Client: Which surface of the target does this minibinder cover?

Consultant: It lies across a largely helical face of a VapC family toxin, from a type II toxin-antitoxin system of the PVC group, covering an alanine-rich helix and a neighbouring hydrophobic patch. The structures and outcomes here are all computed predictions about the interface, not measurements.

Client: The target sequence is: MSAYFDSGVLIKLYVPESNSSDAAAWVRQYDGPIVFTQLQENEVRNAIRLKSARKEITDAQLRAALASITADVEQGTLNRPSLDWVSAWQTAEQLSQRYAHETLCRTLDSLHVAVARVLRISAFISLDERQRKLAKKAGLRVRPEGN

The 72-residue starting binder is: MLEEYKKVLEKIAELNPGWAPAIELFIENLEAGYTVEEATKIFKENFQLAAKFGDKIYDYLMNGKMEEVLKQ

Co-folded model of the target and the binder:
């Protein structure tokens, strides 16, 4: 069984936050390598750098987090799948055309859901309310459950 | 024991260069007065996907394997 974890969930695996143990538990429910596309990687690395710039983590913590991501990719824990990015962007446009008016997703929010669709991943793990709403509209099973 | 732990940790970092920055953080925690048990817990909390590697570090430091590491 495969799952797509949005960037906000993945960040919690590398930076201490109140929900970090929850994120680890969600990841353990989906055996196998974690999907780690260029979209997720760029967002995760940038968000960690911004936490350092805001002094929410130390420079040592920043270096350790970024190196750990690289190590996890090298070990295959994070998997960079082959992805047809043209198809992903076309799918994101289709989702925007159909659902932007009710979900209010921004461009990259739609791209996350589109990537999950192109990769044929059925479970979408996110705490972002806009992405969760769009993922449901797109037929993905959204986790953690909520109203 | 701190200096012995540091030598082993530096060797582990040398053998696993992608983990060197995280091991530096482990060393900083020991220098701040955390036990190996506490530093291992902090490592595993900060690097959730590397929990098994954290367990390996603990094993090397606490289960009589420091000389084995240093000879590599």
């Amino acid at each position: 069984m495969s799952a797509y974890f949005d960037s906000g969930v993945l960040i919690k695996l590398y930076v201490p936050e109140s929900n970090s143990s929850d994120a680890a538990a969600w990841v353990r429910q989906y055996d196998g390598p974690i999907v780690f596309t260029q979209l997720q990687e760029n967002e995760v690395r940038n968000a960690i750098r911004l936490k350092s710039a805001r002094k929410e983590i130390t420079d040592a913590q920043l270096r350790a987090a970024l190196a750990s991501i690289t190590a996890d990719v090298e070990q295959g824990t994070l998997n960079r799948p082959s992805l047809d990015w043209v198809s992903a962007w076309q799918t994101a446009e289709q989702l925007s055309q159909r659902y932007a008016h009710e979900t209010l997703c921004r461009t990259l929010d739609s791209l996350h859901v589109a990537v999950a669709r192109v990769l044929r991943i059925s479970a979408f793990i996110s705490l972002d309310e806009r992405q969760r709403k769009l993922a449901k509209k797109a037929g993905l099973r959204v986790r953690p459950e909520g109203n | 024991m701190l200096e012995e732990y540091k030598k082993v940790l530096e060797k582990i970092a040398e053998l696993n260069p992608g983990w060197a920055p995280a091991i530096e953080l482990f060393i900083e925690n020991l220098e701040a007065g955390y036990t190996v048990e506490e530093a291992t817990k902090i490592f595993k909390e900060n690097f959730q996907l590397a929990a098994k590697f954290g367990d390996k570090i603990y094993d090397y430091l606490m289960n009589g394997k420091m000389e084995e590491v240093l000879k590599q």

The first trial is W19L, in the binder's second helix. What happens?

Consultant: The modelled interface deteriorates. Binder Trp19 rests against target Ser68 and Ala71, and with leucine there the binder cannot be placed reliably. The smaller side chain may cover too little of that helix.

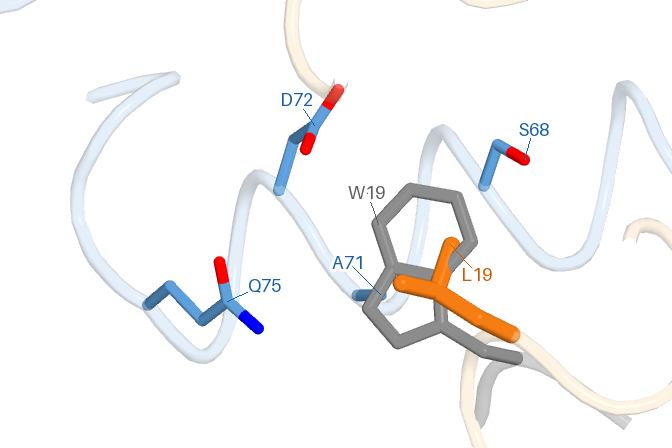
W19L near target Ser68 and Ala71, with the old side chain gray, the new one orange and target residues blue. Dashes in these pictures mark polar contacts in a single prediction; the description keeps to bonds found in a majority of the models.

Client: What about A22R in the second helix, with F47Y in the loop after the third?

Consultant: The pair is predicted to bind worse. Binder Phe47 lies against target Ala64 and Ser68, which binder Ala22 only grazes, and the variant has no dependable placement. Added bulk or polarity may suit this spot poorly, but either substitution could be responsible.

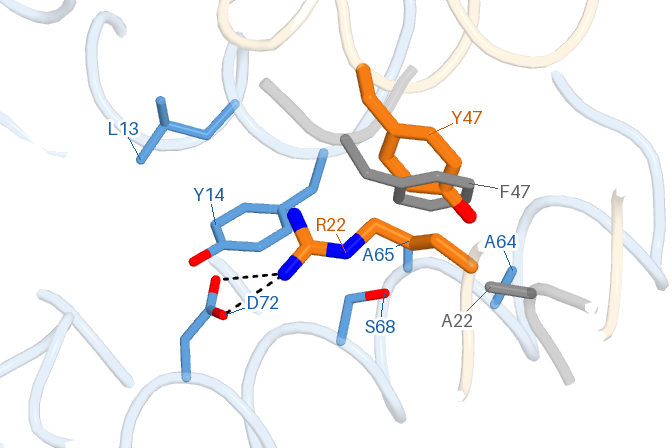
F47Y and A22R beside target Ala64 and Ser68.

Client: And Q48R, in that same loop?

Consultant: It comes out ahead in the prediction and becomes the current lead. Like the glutamine, Arg48 forms a backbone-to-backbone hydrogen bond with target Leu13 and touches Leu13 and Ala24. It also reaches Ser20, while binder Leu25 gains target Ala64. The longer side chain may seat the loop more fully.

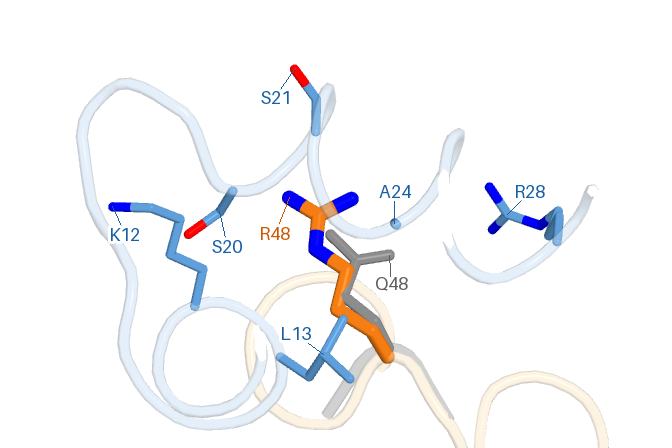
Q48R with target Leu13, Ser20, Ala24 and Arg28.

Client: How do W19R, A22L and R48H fare together?

Consultant: The modelled interface improves, making this the current lead. Binder Arg19 trades tryptophan's contacts with target Ser68 and Ala71 for a salt bridge to Asp72 and a hydrogen bond to Gln75. Leu22 settles against target Ala64, Ala67 and Ser68, while His48 loses the backbone bond and Ser20. The new polar pairing plausibly outweighs the losses, though this trial cannot separate the substitutions.

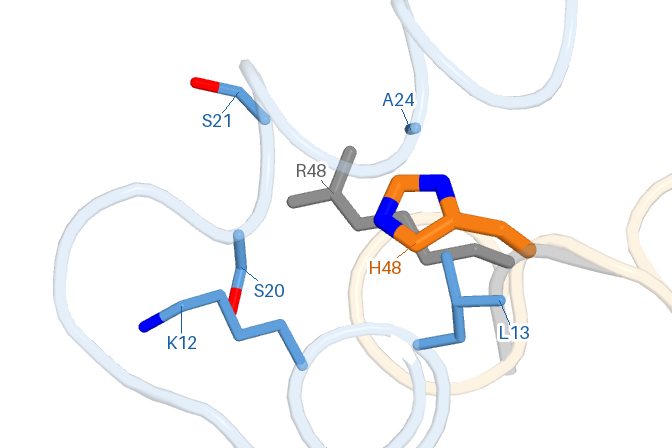
R48H near target Leu13, Ser20 and Ala24.

Client: What does L49Q do in the binder's loop?

Consultant: It is predicted to bind far worse. Leu49 nestles among target Leu13, Ile34, Asp72, Thr77 and Leu78, and with glutamine no convincing bound arrangement emerges. That largely hydrophobic pocket probably cannot repay the cost of stripping water from a polar amide.

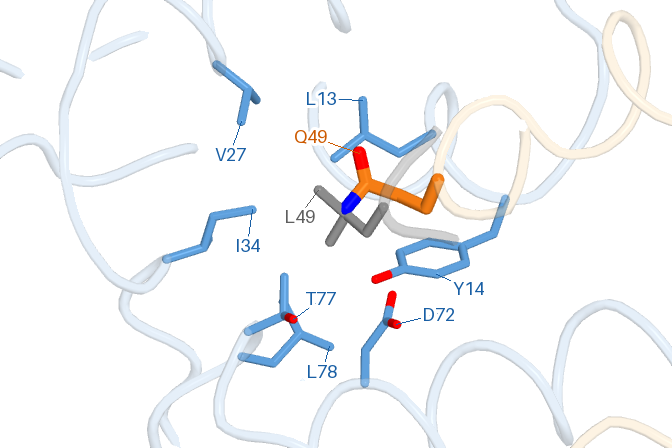
L49Q among target Leu13, Ile34, Thr77 and Leu78.

Client: Suppose L22A and H48R restore those earlier residues?

Consultant: That design is predicted to bind better and becomes the current lead. Arg48 recovers its backbone bond to target Leu13, Ala22 only skims the helix that leucine pressed against, and binder Pro21 regains target Ala64. This design differs from the Q48R design only by W19R, so arginine at 19 is itself a predicted gain.

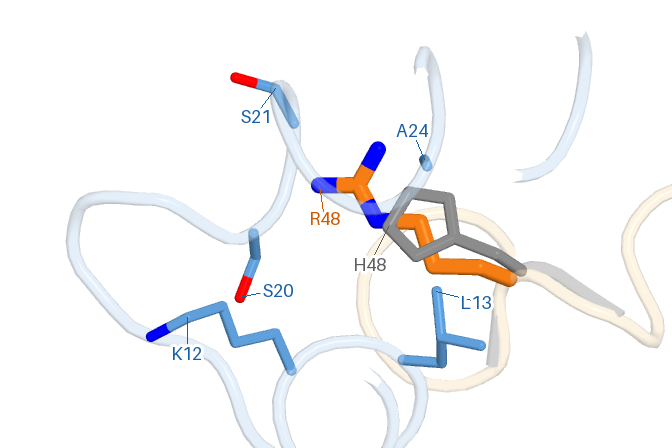
H48R beside target Leu13 and Ala24.

Client: Next are R19Y, A22G and E24D, all in the second helix.

Consultant: The modelled interface deteriorates sharply. Tyr19 still touches target Ala71 and hydrogen-bonds to Asp72, but the salt bridge and the Gln75 bond are gone. Gly22 only brushes Ala64, and Asp24 loses glutamate's faint contact with target Arg63. Lost charge pairing and glycine's tendency to loosen helices could both contribute.

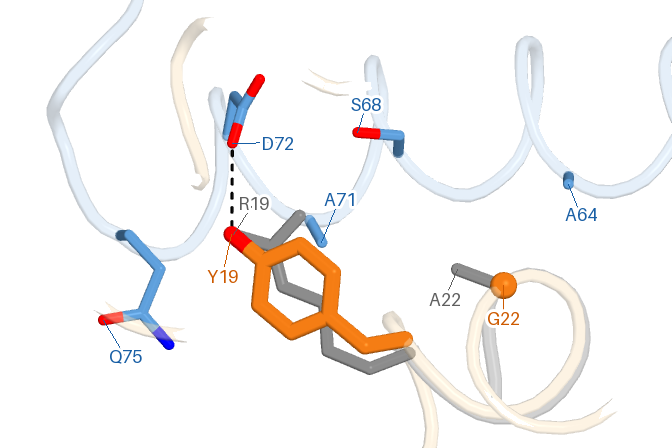
R19Y and A22G with target Ala64, Ala71, Asp72 and Gln75.

Client: What about P21V and E28D in that helix, plus R48G?

Consultant: They come out far behind in the prediction. Binder Pro21 lies against target Arg63, Ala64 and Ala67, whereas valine misses Ala67. Asp28 loses a glancing contact with target Ala60, and Gly48 keeps the backbone bond but has no side chain to lay on target Leu13 and Ala24. A new salt bridge from binder Glu24 to target Arg63 apparently cannot compensate.

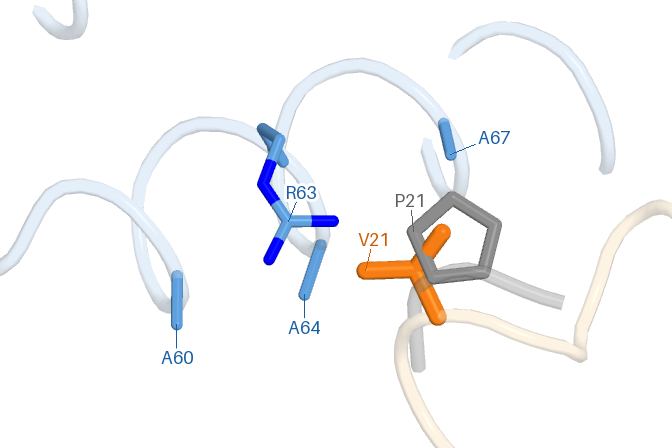
P21V near target Arg63, Ala64 and Ala67.

Client: And K52E, in the fourth helix?

Consultant: The prediction is essentially unchanged, so the current lead stays. Neither lysine nor glutamate keeps in contact with the target, which probably explains why reversing the charge matters so little.

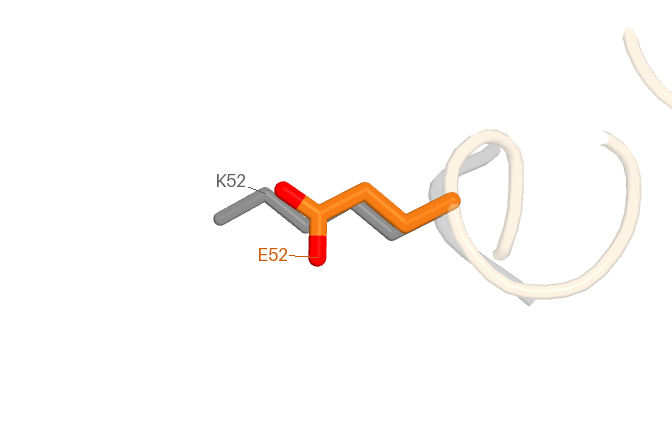
K52E, with no target residue close enough to be drawn.

Client: What if K52E comes with the neighbouring A51E?

Consultant: The pair comes out about level in the prediction and is not kept. Glu51 forms a salt bridge with target Arg28, where alanine had no lasting contact. An exposed salt bridge competes with water, so it may add little.

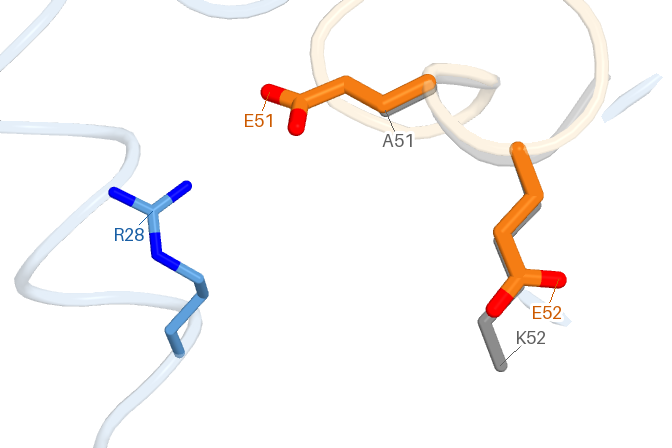
A51E and K52E with target Arg28.

Client: How about G18I and L25V in the second helix, with L49I?

Consultant: Predicted binding is far worse, and the binder's position becomes uncertain. In the current lead, Gly18 skims target Ala67, Ser68 and Ala71, Leu25 covers Ala60, Gln61 and Ala64, and Leu49 fills its pocket. The replacements are hydrophobic but branch close to the backbone, so shape may be the problem. No single one can be blamed.

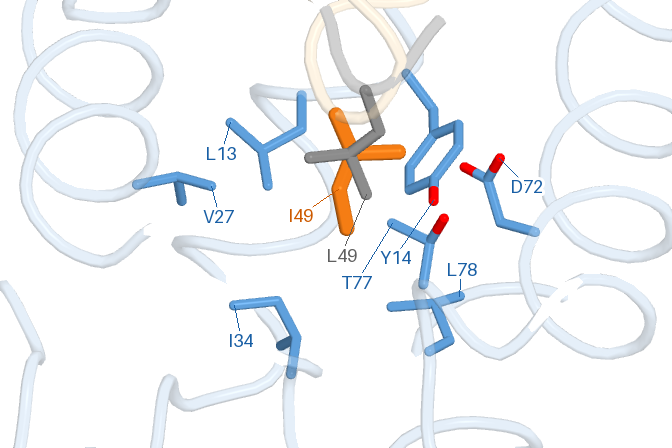
L49I among target Leu13, Ile34, Thr77 and Leu78.

Client: What does P21Y do alone?

Consultant: It falls far behind in the prediction. Tyr21 holds none of proline's contacts with target Arg63, Ala64 and Ala67, and binder Arg48 loses target Ala24. The large ring probably cannot fit where proline sits, forcing the binder to shift.

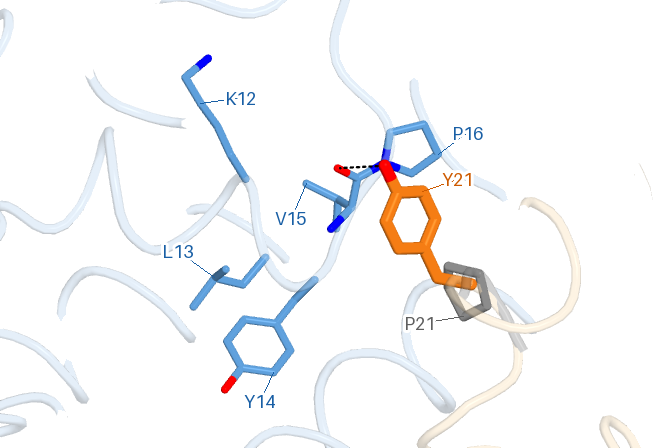
P21Y, with the old binder laid onto the new pose, near target Leu13, Tyr14 and Pro16.

Client: And A22H together with R48K?

Consultant: The modelled interface deteriorates greatly. His22 hydrogen-bonds to the backbone of target Ala64 and meets Ala67 and Ser68, while Lys48 keeps arginine's contacts and adds Ser20. However, binder Arg19 loses target Ala71, and binder Leu49 loses target Leu78. Histidine might disturb the fit, but the contacts do not readily explain so large a drop.

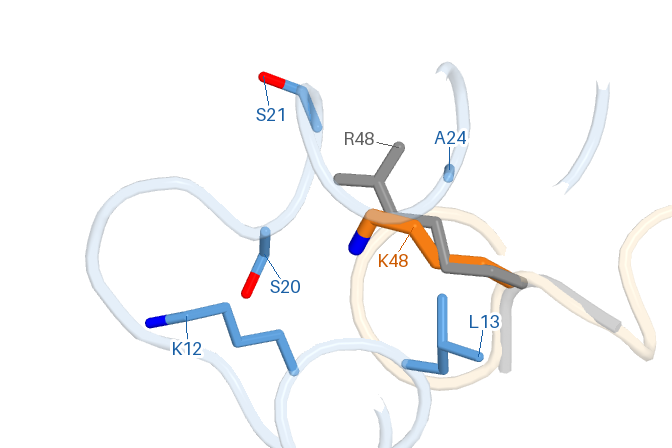
R48K beside target Leu13, Ser20 and Ala24.

Client: The next trial combines R19H and A22V with N46W, in the third helix.

Consultant: It is predicted to bind about as well, and the current lead stands. Where asparagine made only light contact, Trp46 forms a backbone bond with target Tyr14 and spreads over Val15, Pro16, Ile57 and Gln61. Val22 sits against target Ala64 and Ser68, but His19 gives up the links to Asp72 and Gln75. Gains and losses may cancel.

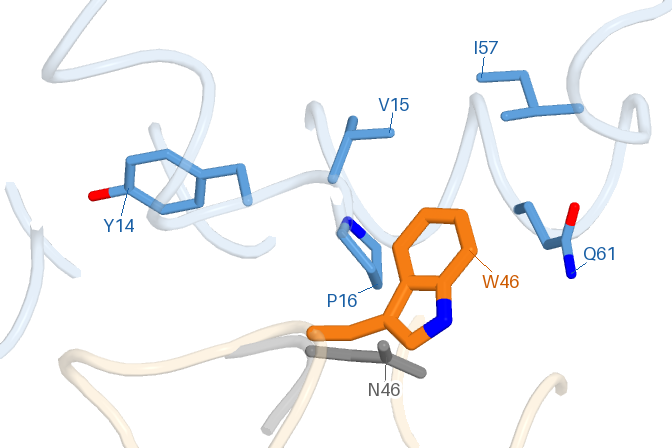
N46W with target Tyr14, Val15, Pro16, Ile57 and Gln61.

Client: What about N46A with R48S?

Consultant: The modelled interface holds about steady, and neither substitution is carried forward. Ala46 gains a backbone bond to target Tyr14 and rests on Pro16, while Ser48 keeps target Ala24 but lets go of Leu13. One backbone attachment may be standing in for another.

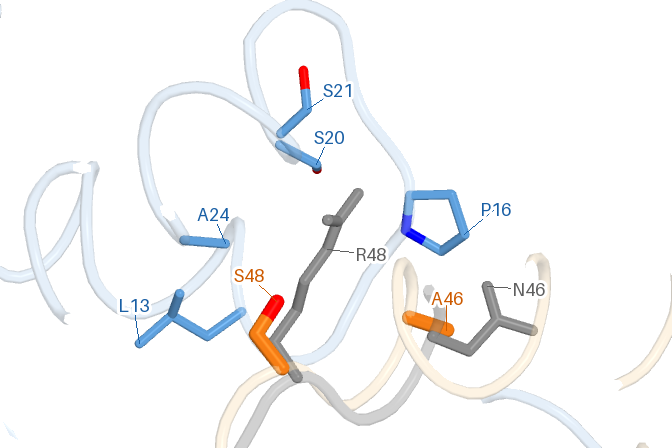
R48S and N46A near target Leu13, Pro16 and Ala24.

Client: Then E10R in the first helix, Y34K in a loop, and A51E?

Consultant: This combination comes out ahead in the prediction and becomes the current lead. Glu51 again pairs with target Arg28, while binder positions 10 and 34 have no stable target contact before or after. That bridge brought no clear gain alongside K52E, so it cannot simply take the credit. The other substitutions might act through overall charge or the binder's fold, which the contacts do not reveal.

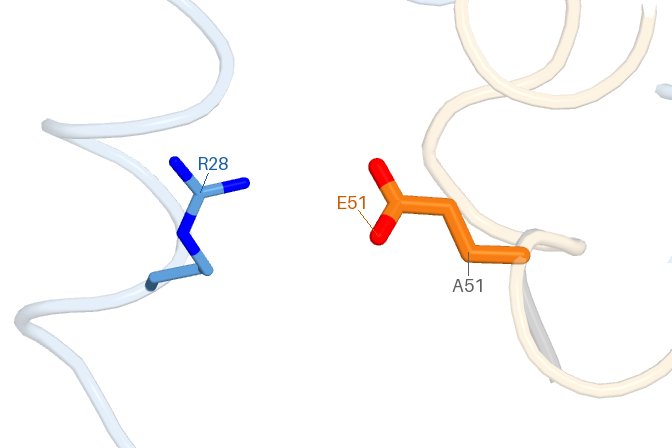
A51E beside target Arg28.

Client: What happens with P21M, F47L and L49D together?

Consultant: That variant comes out far behind in the prediction, with no trustworthy placement. It alters binder Pro21 and Phe47, both seated on the target's alanine-rich helix, and puts a charge where binder Leu49 enters the pocket beside target Asp72. Given L49Q, the new aspartate is a likely cause, though it is not isolated.

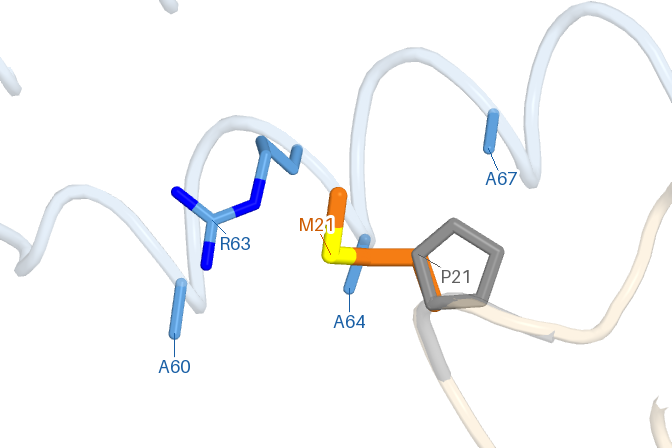
P21M, with the variant laid onto the earlier design's pose, near target Arg63, Ala64 and Ala67.

Client: How does N46E fare?

Consultant: It is predicted to bind worse and is not kept. Binder Asn46 rests on target Pro16 in the current lead, whereas glutamate only grazes target Gln61 and the stretch from Leu13 to Pro16. A charge without a partner probably suits this mostly nonpolar surface poorly.

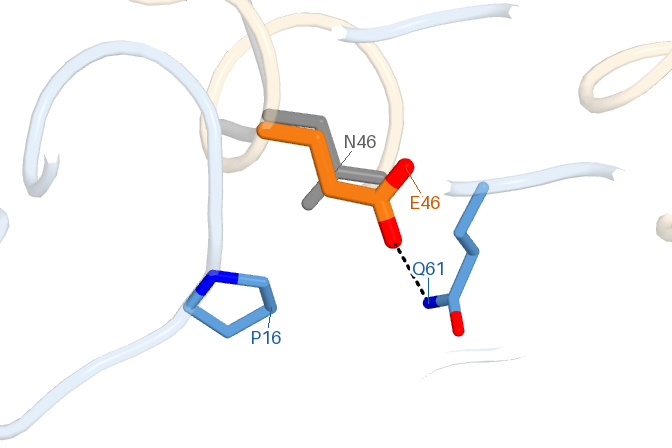
N46E near target Pro16 and Gln61.

Client: Which design is best overall?

Consultant: The one carrying E10R, W19R, Y34K, Q48R and A51E, which has a confidently modelled interface and is predicted to bind far better than the start. Its sequence is: MLEEYKKVLRKIAELNPGRAPAIELFIENLEAGKTVEEATKIFKENFRLAEKFGDKIYDYLMNGKMEEVLKQ

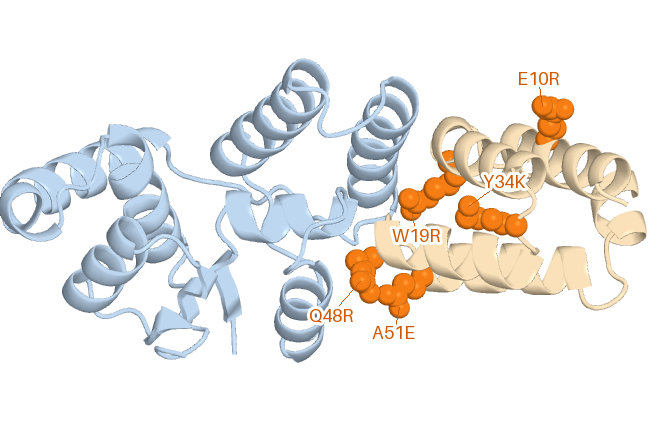
The whole final complex, with the target pale blue, the binder pale orange and side chains that differ from the start as orange spheres.

Client: What does this target want from a binder?

Consultant: The predictions favor leucine at binder position 49, in the pocket around target Leu13, Ile34 and Leu78, with binder Pro21, Leu25 and Phe47 against the alanine-rich helix. Around that nonpolar core, they favor binder Arg19 reaching target Asp72 and Gln75, and binder Arg48 lying along target Leu13 and Ala24 with its backbone bonded to Leu13. Binder Glu51 can pair with target Arg28, which also lies near the binder's like-charged Arg48, though the glutamate's own benefit is uncertain.

Alanine is the best-supported choice at binder position 22, although leucine and valine are tolerated in combinations, as are tryptophan and alanine at 46. The predictions argue against polar residues at 49, a large ring at 21, leucine at 19 and glutamate at 46.